# Side-chain swaps in a minibinder against the transcriptional regulator Xre

The target was the transcriptional regulator Xre from Sphingomonadales, or possibly one domain of it.

Target sequence: MERKSVVTRVPKVEVPVVDVAAIRASTGLSQSAFARSIGVPKGTLLNWEHGRRRPTGPAQVLLAMIAKKPSLVSELLR

Starting binder: SSKKKMKKILKKLFFILLKSASKSGKISKKKYNKLKKIFDELLDNWFSNGDSSSDEDLKELLKLISFLS

Co-folded model of the target and the binder:
């Protein structure tokens, strides 16, 4: 029986945890509309929201900016 | 190509964030010009290295964005 300490996971690399669903919710857009605004297939967005895949590096930067200022998505739609 | 489109989008959005921070007085005009140059250079380098996305470049870009809070 060994059980482990819960703090064996120490992330030394600062990879931001991107909560894509929360970011989209802050924009007020549906999954379909948000996917269109950022230029990805809806299935890709769903995989990100469910944690099946991570956003690519460029998508992470885009999502970080949208998290800072959700109204930026309207610039993508114009 | 979609790579070129994504780079343009990222530059445009960062410029909007940067301009907002400058108008609110959170950064000086000198810092505004410096940050824009750093971001553009990092982004250009990042997209030039097509098969190697550097984790360090990604971290620096995210740091710049978080700095503009």
């Amino acid at each position: 029986m060994e059980r482990k300490s819960v703090v064996t996971r120490v992330p030394k690399v600062e990879v931001p945890v991107v909560d894509v669903a929360a970011i989209r919710a802050s924009t007020g857009l549906s999954q379909s509309a948000f996917a269109r605004s950022i230029g990805v297939p809806k299935g890709t967005l769903l995989n990100w929201e469910h944690g099946r895949r991570r956003p690519t590096g460029p998508a992470q930067v885009l999502l970080a900016m949208i998290a800072k200022k959700p109204s930026l998505v309207s610039e993508l739609l114009r | 190509s979609s790579k070129k489109k994504m780079k343009k989008i990222l530059k445009k959005l960062f410029f909007i964030l940067l301009k907002s921070a400058s108008k609110s007085g959170k950064i000086s005009k000198k810092k505004y010009n410096k940050l824009k140059k750093i971001f553009d250079e990092l982004l250009d380098n990042w997209f030039s290295n097509g098969d190697s996305s550097s984790d360090e470049d990604l971290k620096e870009l995210l740091k710049l964005i978080s700095f503009l809070s």

All structures and outcomes here were computed, and none was tested by experiment.

## Ile16Leu and Leu17Tyr

With leucine in place of Ile16 and tyrosine in place of Leu17, predicted binding went down sharply. In the starting binder's first helix, Ile16 lay against the target's Leu72 and Glu75, and Leu17 against its Met65, Lys69 and Leu72. The variant could not be placed reliably on the target. Tyrosine may have been too bulky, though either swap could have been responsible.

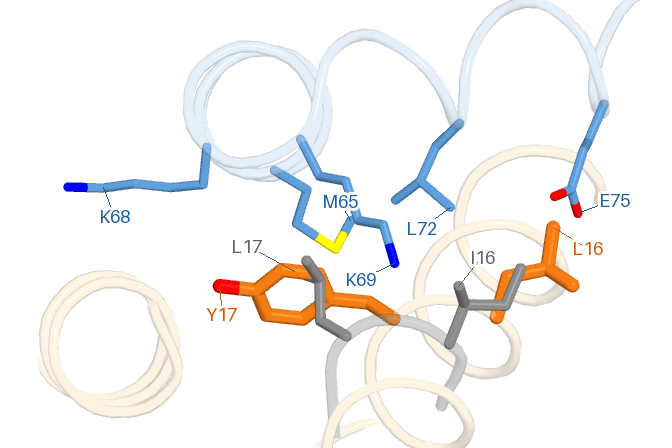
Leucine in place of Ile16 and tyrosine in place of Leu17 near target Met65, Leu72 and Glu75, with old side chains gray, new ones orange and target residues blue. The close-ups each come from a single predicted structure, whose polar contacts are dashed; some don't hold up in repeat predictions, and the text doesn't count them.

## Ile16Thr and Ser69Tyr

Threonine in place of Ile16 and tyrosine in place of Ser69 amounted to a large downgrade in predicted binding. No dependable complex emerged. Threonine plausibly offered the target's Leu72 too little nonpolar surface, but its effect was inseparable from that of replacing the binder's terminal serine, which had only grazed target Lys68.

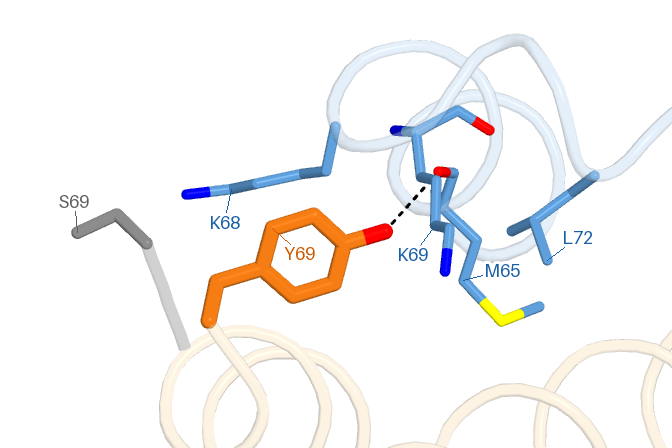
Tyrosine in place of Ser69, near target Lys68 and Lys69.

## Leu10Met, Lys12Leu, Phe14His and Ser66Ala

The variant with methionine in place of Leu10, leucine in place of Lys12, histidine in place of Phe14 and alanine in place of Ser66 was predicted to perform far worse than the incumbent, still the starting design. Its position on the target was uncertain. Leu10 had covered the target's Pro58, Val61, Leu62 and Met65, and Phe14 had also met Met65, whereas Lys12 and Ser66 were peripheral. Disturbing that hydrophobic cluster was a likely cause.

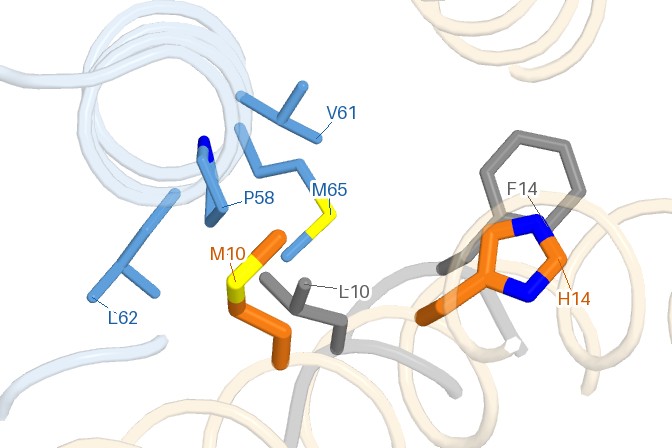
Methionine in place of Leu10 and histidine in place of Phe14, by target Leu62 and Met65.

## Leu10Phe and Phe14Glu

With phenylalanine in place of Leu10 and glutamate in place of Phe14, the modelled association seemed to deteriorate severely. Again there was no trustworthy bound arrangement. A ring at binder position 10 may have crowded the interface, and a charge at 14 may have suited the target's nonpolar Met65 poorly.

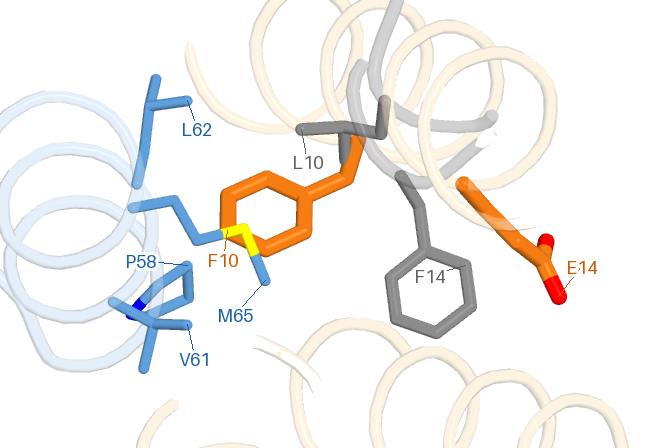
Phenylalanine in place of Leu10 and glutamate in place of Phe14, by target Pro58, Val61, Leu62 and Met65.

## Leu13Met and Trp46Met

Predicted binding went up with methionine in place of both Leu13 and Trp46, and this variant became the incumbent. Met13 kept the target's Met65, Leu72 and Leu76, left Glu75, and reached Leu62 and Ile66, suggesting that a longer, flexible chain fitted further into this hydrophobic patch. On the binder's second helix, Met46 retained target Gly57 and Pro58. Elsewhere, Ile9 gained target Ile38 and Lys12 gained target Leu76, while the binder's Leu62 lost target Val61. Neither swap was tested alone.

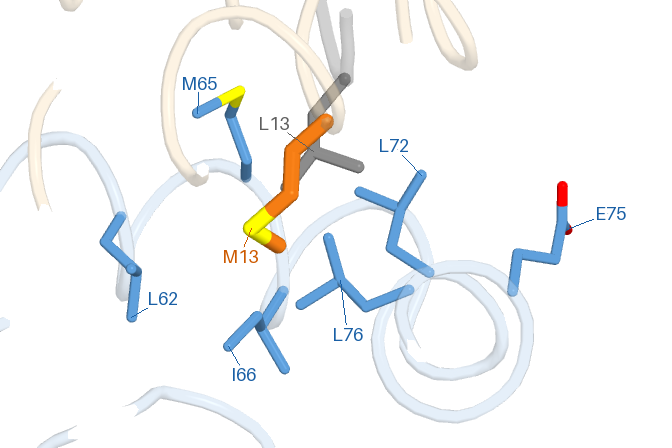
Methionine in place of Leu13, among target Leu62, Met65, Ile66, Leu72 and Leu76.

## Ile9Tyr and Met46Ser

Tyrosine in place of Ile9 and serine in place of Met46 were a steep downgrade to computed binding. Tyr9 touched the same target residues as isoleucine, Ile38 and Leu76, but Ser46 lost hold of target Gly57 and Pro58, presumably being too short. New hydrogen bonds, from Lys12 to the backbone of target Glu75 and from Ser69 to target Lys68, did not rescue the variant.

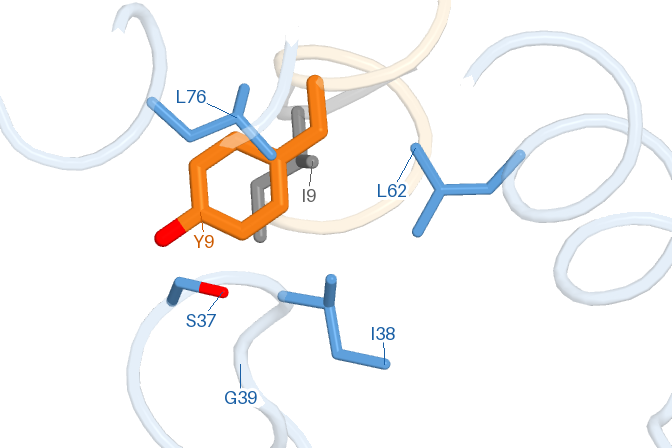
Tyrosine in place of Ile9, beside target Ile38 and Leu76.

## Leu10Ile and Ser66Glu

The variant with isoleucine in place of Leu10 and glutamate in place of Ser66 outperformed the incumbent in prediction, and both swaps were kept. Ile10 stayed on the target's Pro58 and Leu62 and traded Val61 for Met65. On the binder's third helix, Glu66 formed a salt bridge with target Lys68, which serine had scarcely reached. Lys5 also met target Gly39. Charge pairing, adjusted packing or both could have supplied the gain.

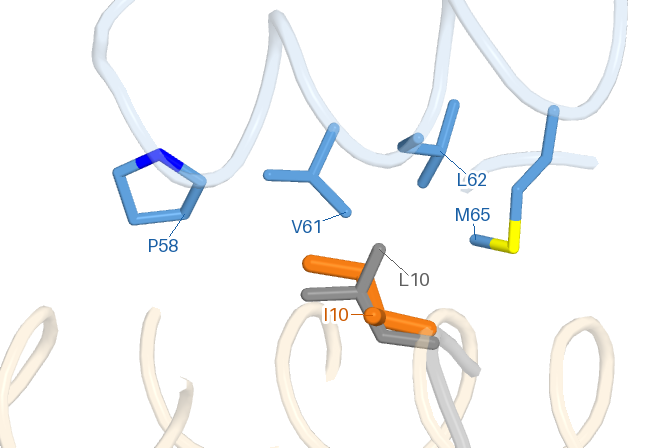
Isoleucine in place of Leu10, with target Pro58, Val61, Leu62 and Met65.

## Ser2Tyr and Glu66Asp

With tyrosine in place of Ser2 and aspartate in place of Glu66, the predicted association seemed to hold, and the incumbent stayed. Ser2 had no lasting partner, whereas Tyr2 reached target Val40, without evident net benefit. The shorter Asp66 still paired with target Lys68.

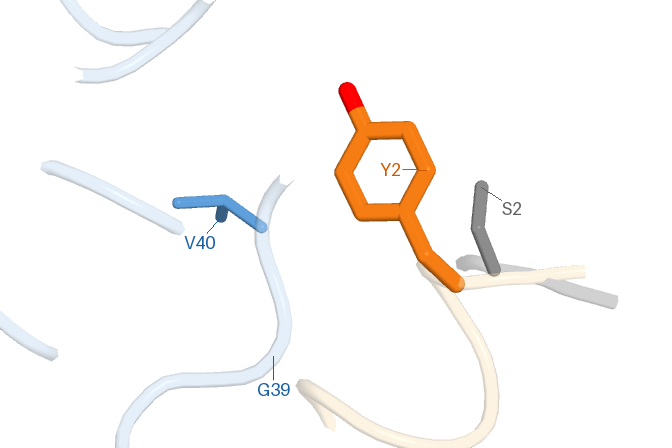
Tyrosine in place of Ser2, near target Gly39 and Val40.

## Met6His and Glu56Lys

Computed binding went down with histidine in place of Met6 and lysine in place of Glu56. Met6 had rested on the target's Pro58 and Ala59, and His6 kept only Ala59. Lys5 lost target Gly39, although Phe39 gained target Val61. Binder position 56 made no consistent contact either way, but its charge reversal could not be excluded as a cause.

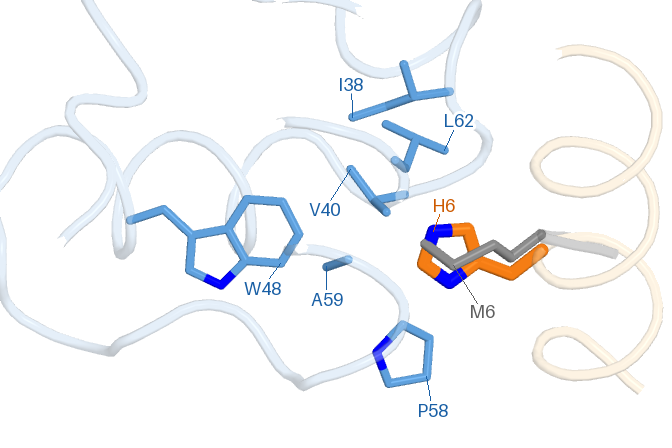
Histidine in place of Met6, with target Ile38, Val40, Pro58 and Ala59.

## Lys5Leu and Phe39Tyr

Leucine in place of Lys5 and tyrosine in place of Phe39 counted as a downgrade to predicted binding. Leu5 met target Gly39 as lysine had, Tyr39 gave up a marginal contact with target Val61, and the binder's Leu62 picked up target Val15. These small shifts did not explain the decline.

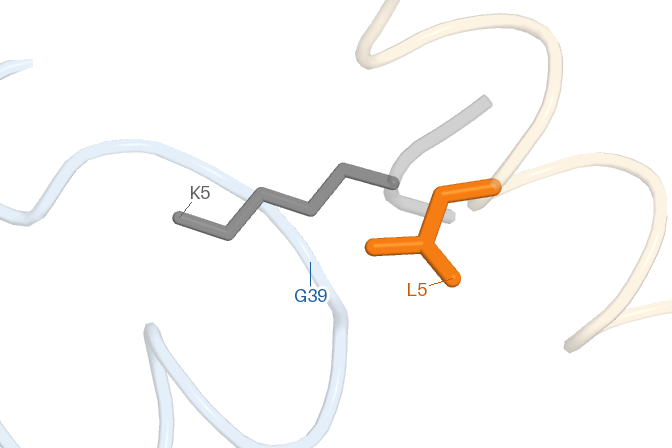
Leucine in place of Lys5, beside target Gly39.

## Leu17Phe and Lys59Arg

The variant with phenylalanine in place of Leu17 and arginine in place of Lys59 was predicted to perform worse than the incumbent. Phe17 kept leucine's partners and added target Lys68. Arg59, although still positive, lost the packing and salt bridge that lysine had made with target Glu14. That loss, or an awkward fit of the ring, may have outweighed the added contact.

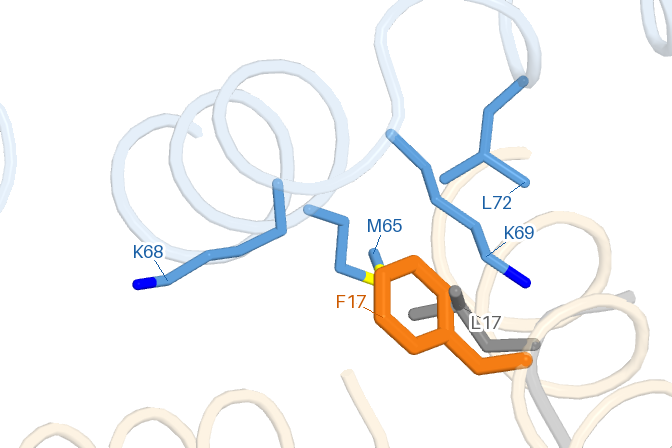
Phenylalanine in place of Leu17, among target Met65, Lys68, Lys69 and Leu72.

## Met46Leu and Ser69Arg

With leucine in place of Met46 and arginine in place of Ser69, the computed association seemed to deteriorate. In the incumbent, Met46 spanned the target's Gly57, Pro58 and Val61, but the shorter, branched leucine reached only Pro58. Arg69 merely brushed target Lys68, against which serine had rested, perhaps because like charges repel.

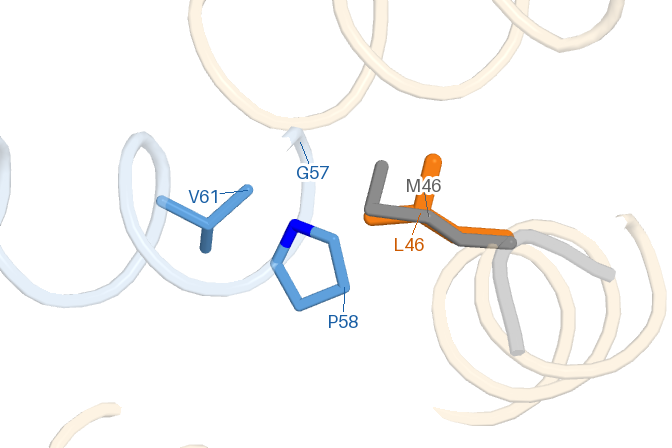
Leucine in place of Met46, by target Gly57, Pro58 and Val61.

## Ile16Met, Leu17Ile, Met46Trp and Asp55Glu

Predicted binding fell a long way with methionine in place of Ile16, isoleucine in place of Leu17, tryptophan in place of Met46 and glutamate in place of Asp55. Met16 and Trp46 kept their predecessors' partners, while Ile17 lost target Lys69 and Glu55 lost a faint contact with target Val15. The binder's unchanged Ile65 came away from target Val61 and Ala64, hinting that the swaps together had unsettled the third helix.

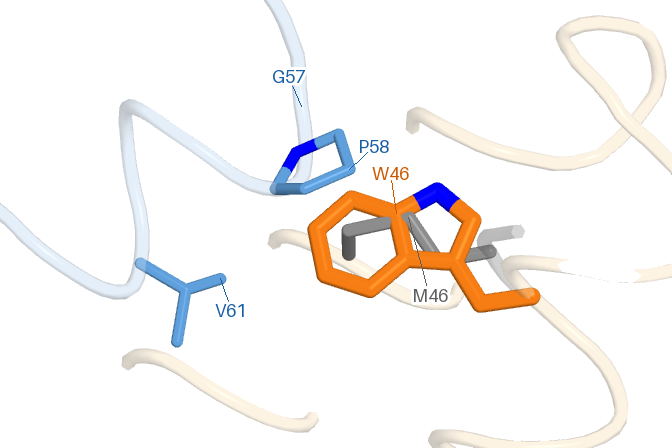
Tryptophan in place of Met46, by target Gly57, Pro58 and Val61.

## Lys12Val, Leu58Trp, Glu66Trp and Ser69Thr

Valine in place of Lys12, tryptophan in place of both Leu58 and Glu66, and threonine in place of Ser69 made for a major downgrade in modelled binding. Val12 and Thr69 preserved the existing contacts. Trp58 exchanged target Val15 for Val61, and Trp66 lay on target Val13 and Val15 at the cost of the salt bridge to Lys68. Met46 lost target Gly57, and Ile65 again lost target Val61 and Ala64. The large rings may have propped the third helix away.

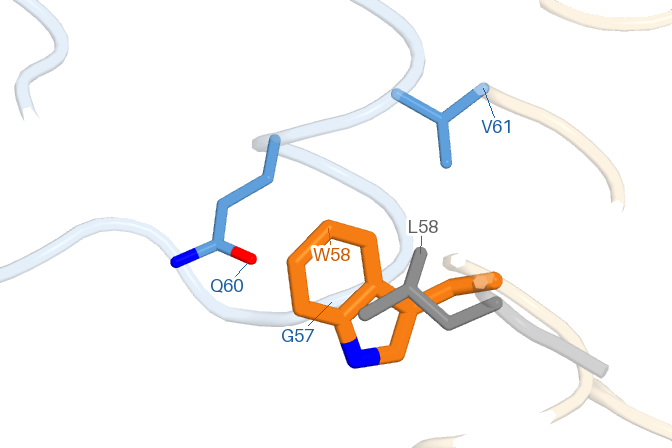
Tryptophan in place of Leu58 near target Gly57, Gln60 and Val61, with the old binder overlaid on the new pose.

## Ser2Tyr, Met6His, Asp55Glu and Ser69Val

The variant with tyrosine in place of Ser2, histidine in place of Met6, glutamate in place of Asp55 and valine in place of Ser69 was predicted to perform better than the incumbent, and replaced it. Tyr2 lay against target Val40 and Pro41. His6 left the target's Pro58 and Ala59 to touch Val40 and hydrogen-bond to the backbone of target Ile38. Glu55 remained peripheral, and Val69 stayed on target Lys68.

Elsewhere, Phe39 gained target Val61, Glu60 a hydrogen bond to target Ser5, and the binder's Leu62 a contact with target Val13. Lys5, Ile10 and Leu17 lost target Gly39, Met65 and Lys69, respectively. Tyr2 and His6 had each appeared earlier without a gain, so they may have cooperated around Val40, though no variant isolated the pair.

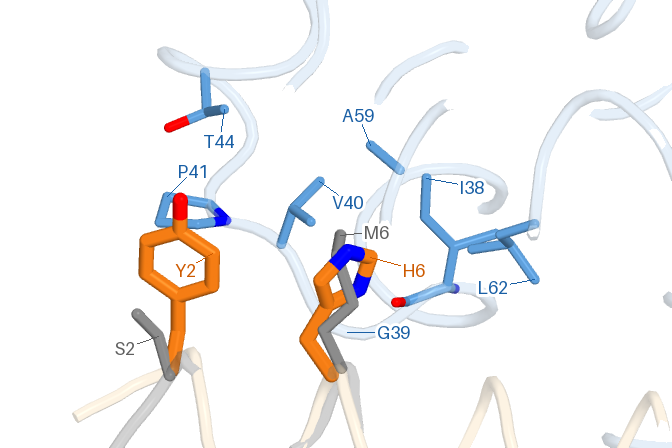
Histidine in place of Met6 and tyrosine in place of Ser2 near target Ile38, Val40 and Pro41, with the old binder overlaid on the new pose.

## Phe15Leu and Glu66Asp

With leucine in place of Phe15 and aspartate in place of Glu66, the modelled association seemed to hold, and neither swap was adopted. Neither side chain at binder position 15 engaged the target consistently. Asp66 gave up target Val10 but kept the salt bridge to Lys68, again suggesting that charge mattered more than length. Contacts from Glu60, Leu64 and Phe67 to target Ser5, Val7 and Val10, respectively, disappeared at no apparent cost.

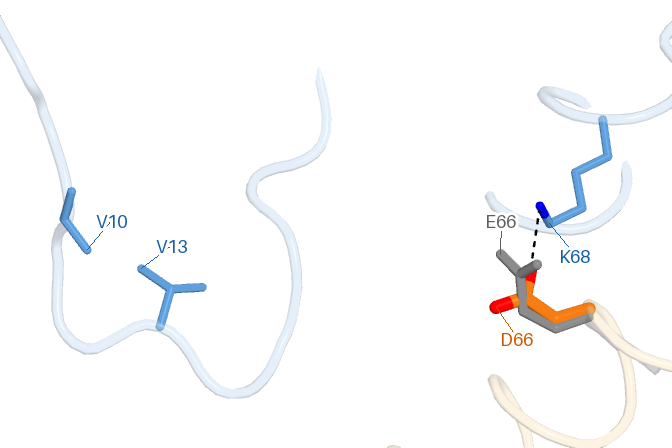
Aspartate in place of Glu66, with target Val10, Val13 and Lys68.

## The resulting design and what the target wanted

The best design was predicted to bind far better than the start, and its interface was modelled with confidence. It carried Tyr2, His6, Ile10, Met13, Met46, Glu55, Glu66 and Val69.

Final binder: SYKKKHKKIIKKMFFILLKSASKSGKISKKKYNKLKKIFDELLDNMFSNGDSSSEEDLKELLKLIEFLV

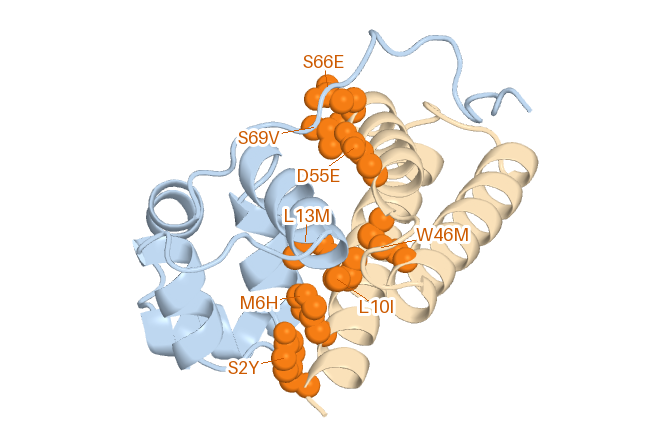
The whole final complex, with the target pale blue, the binder pale orange and side chains that differ from the start as orange spheres.

The predictions favored a hydrophobic first-helix face, made of Ile9, Ile10, Met13, Phe14, Ile16 and Leu17, over the target's Leu62, Met65, Leu72 and Leu76. They favored flexible methionines at binder positions 13 and 46, the latter over target Gly57 and Pro58, and Ile65 seated on target Val61 and Ala64. At the edges, they favored an acidic residue at 66 facing target Lys68, and aromatic Tyr2 together with hydrogen-bonding His6 near target Val40.

The things to avoid were inferred from combined swaps. The predictions disfavored variants with polar residues at binder positions 14 or 16, aromatic rings at 9, 10 or 17, serine or leucine at 46, or tryptophans at 58 and 66.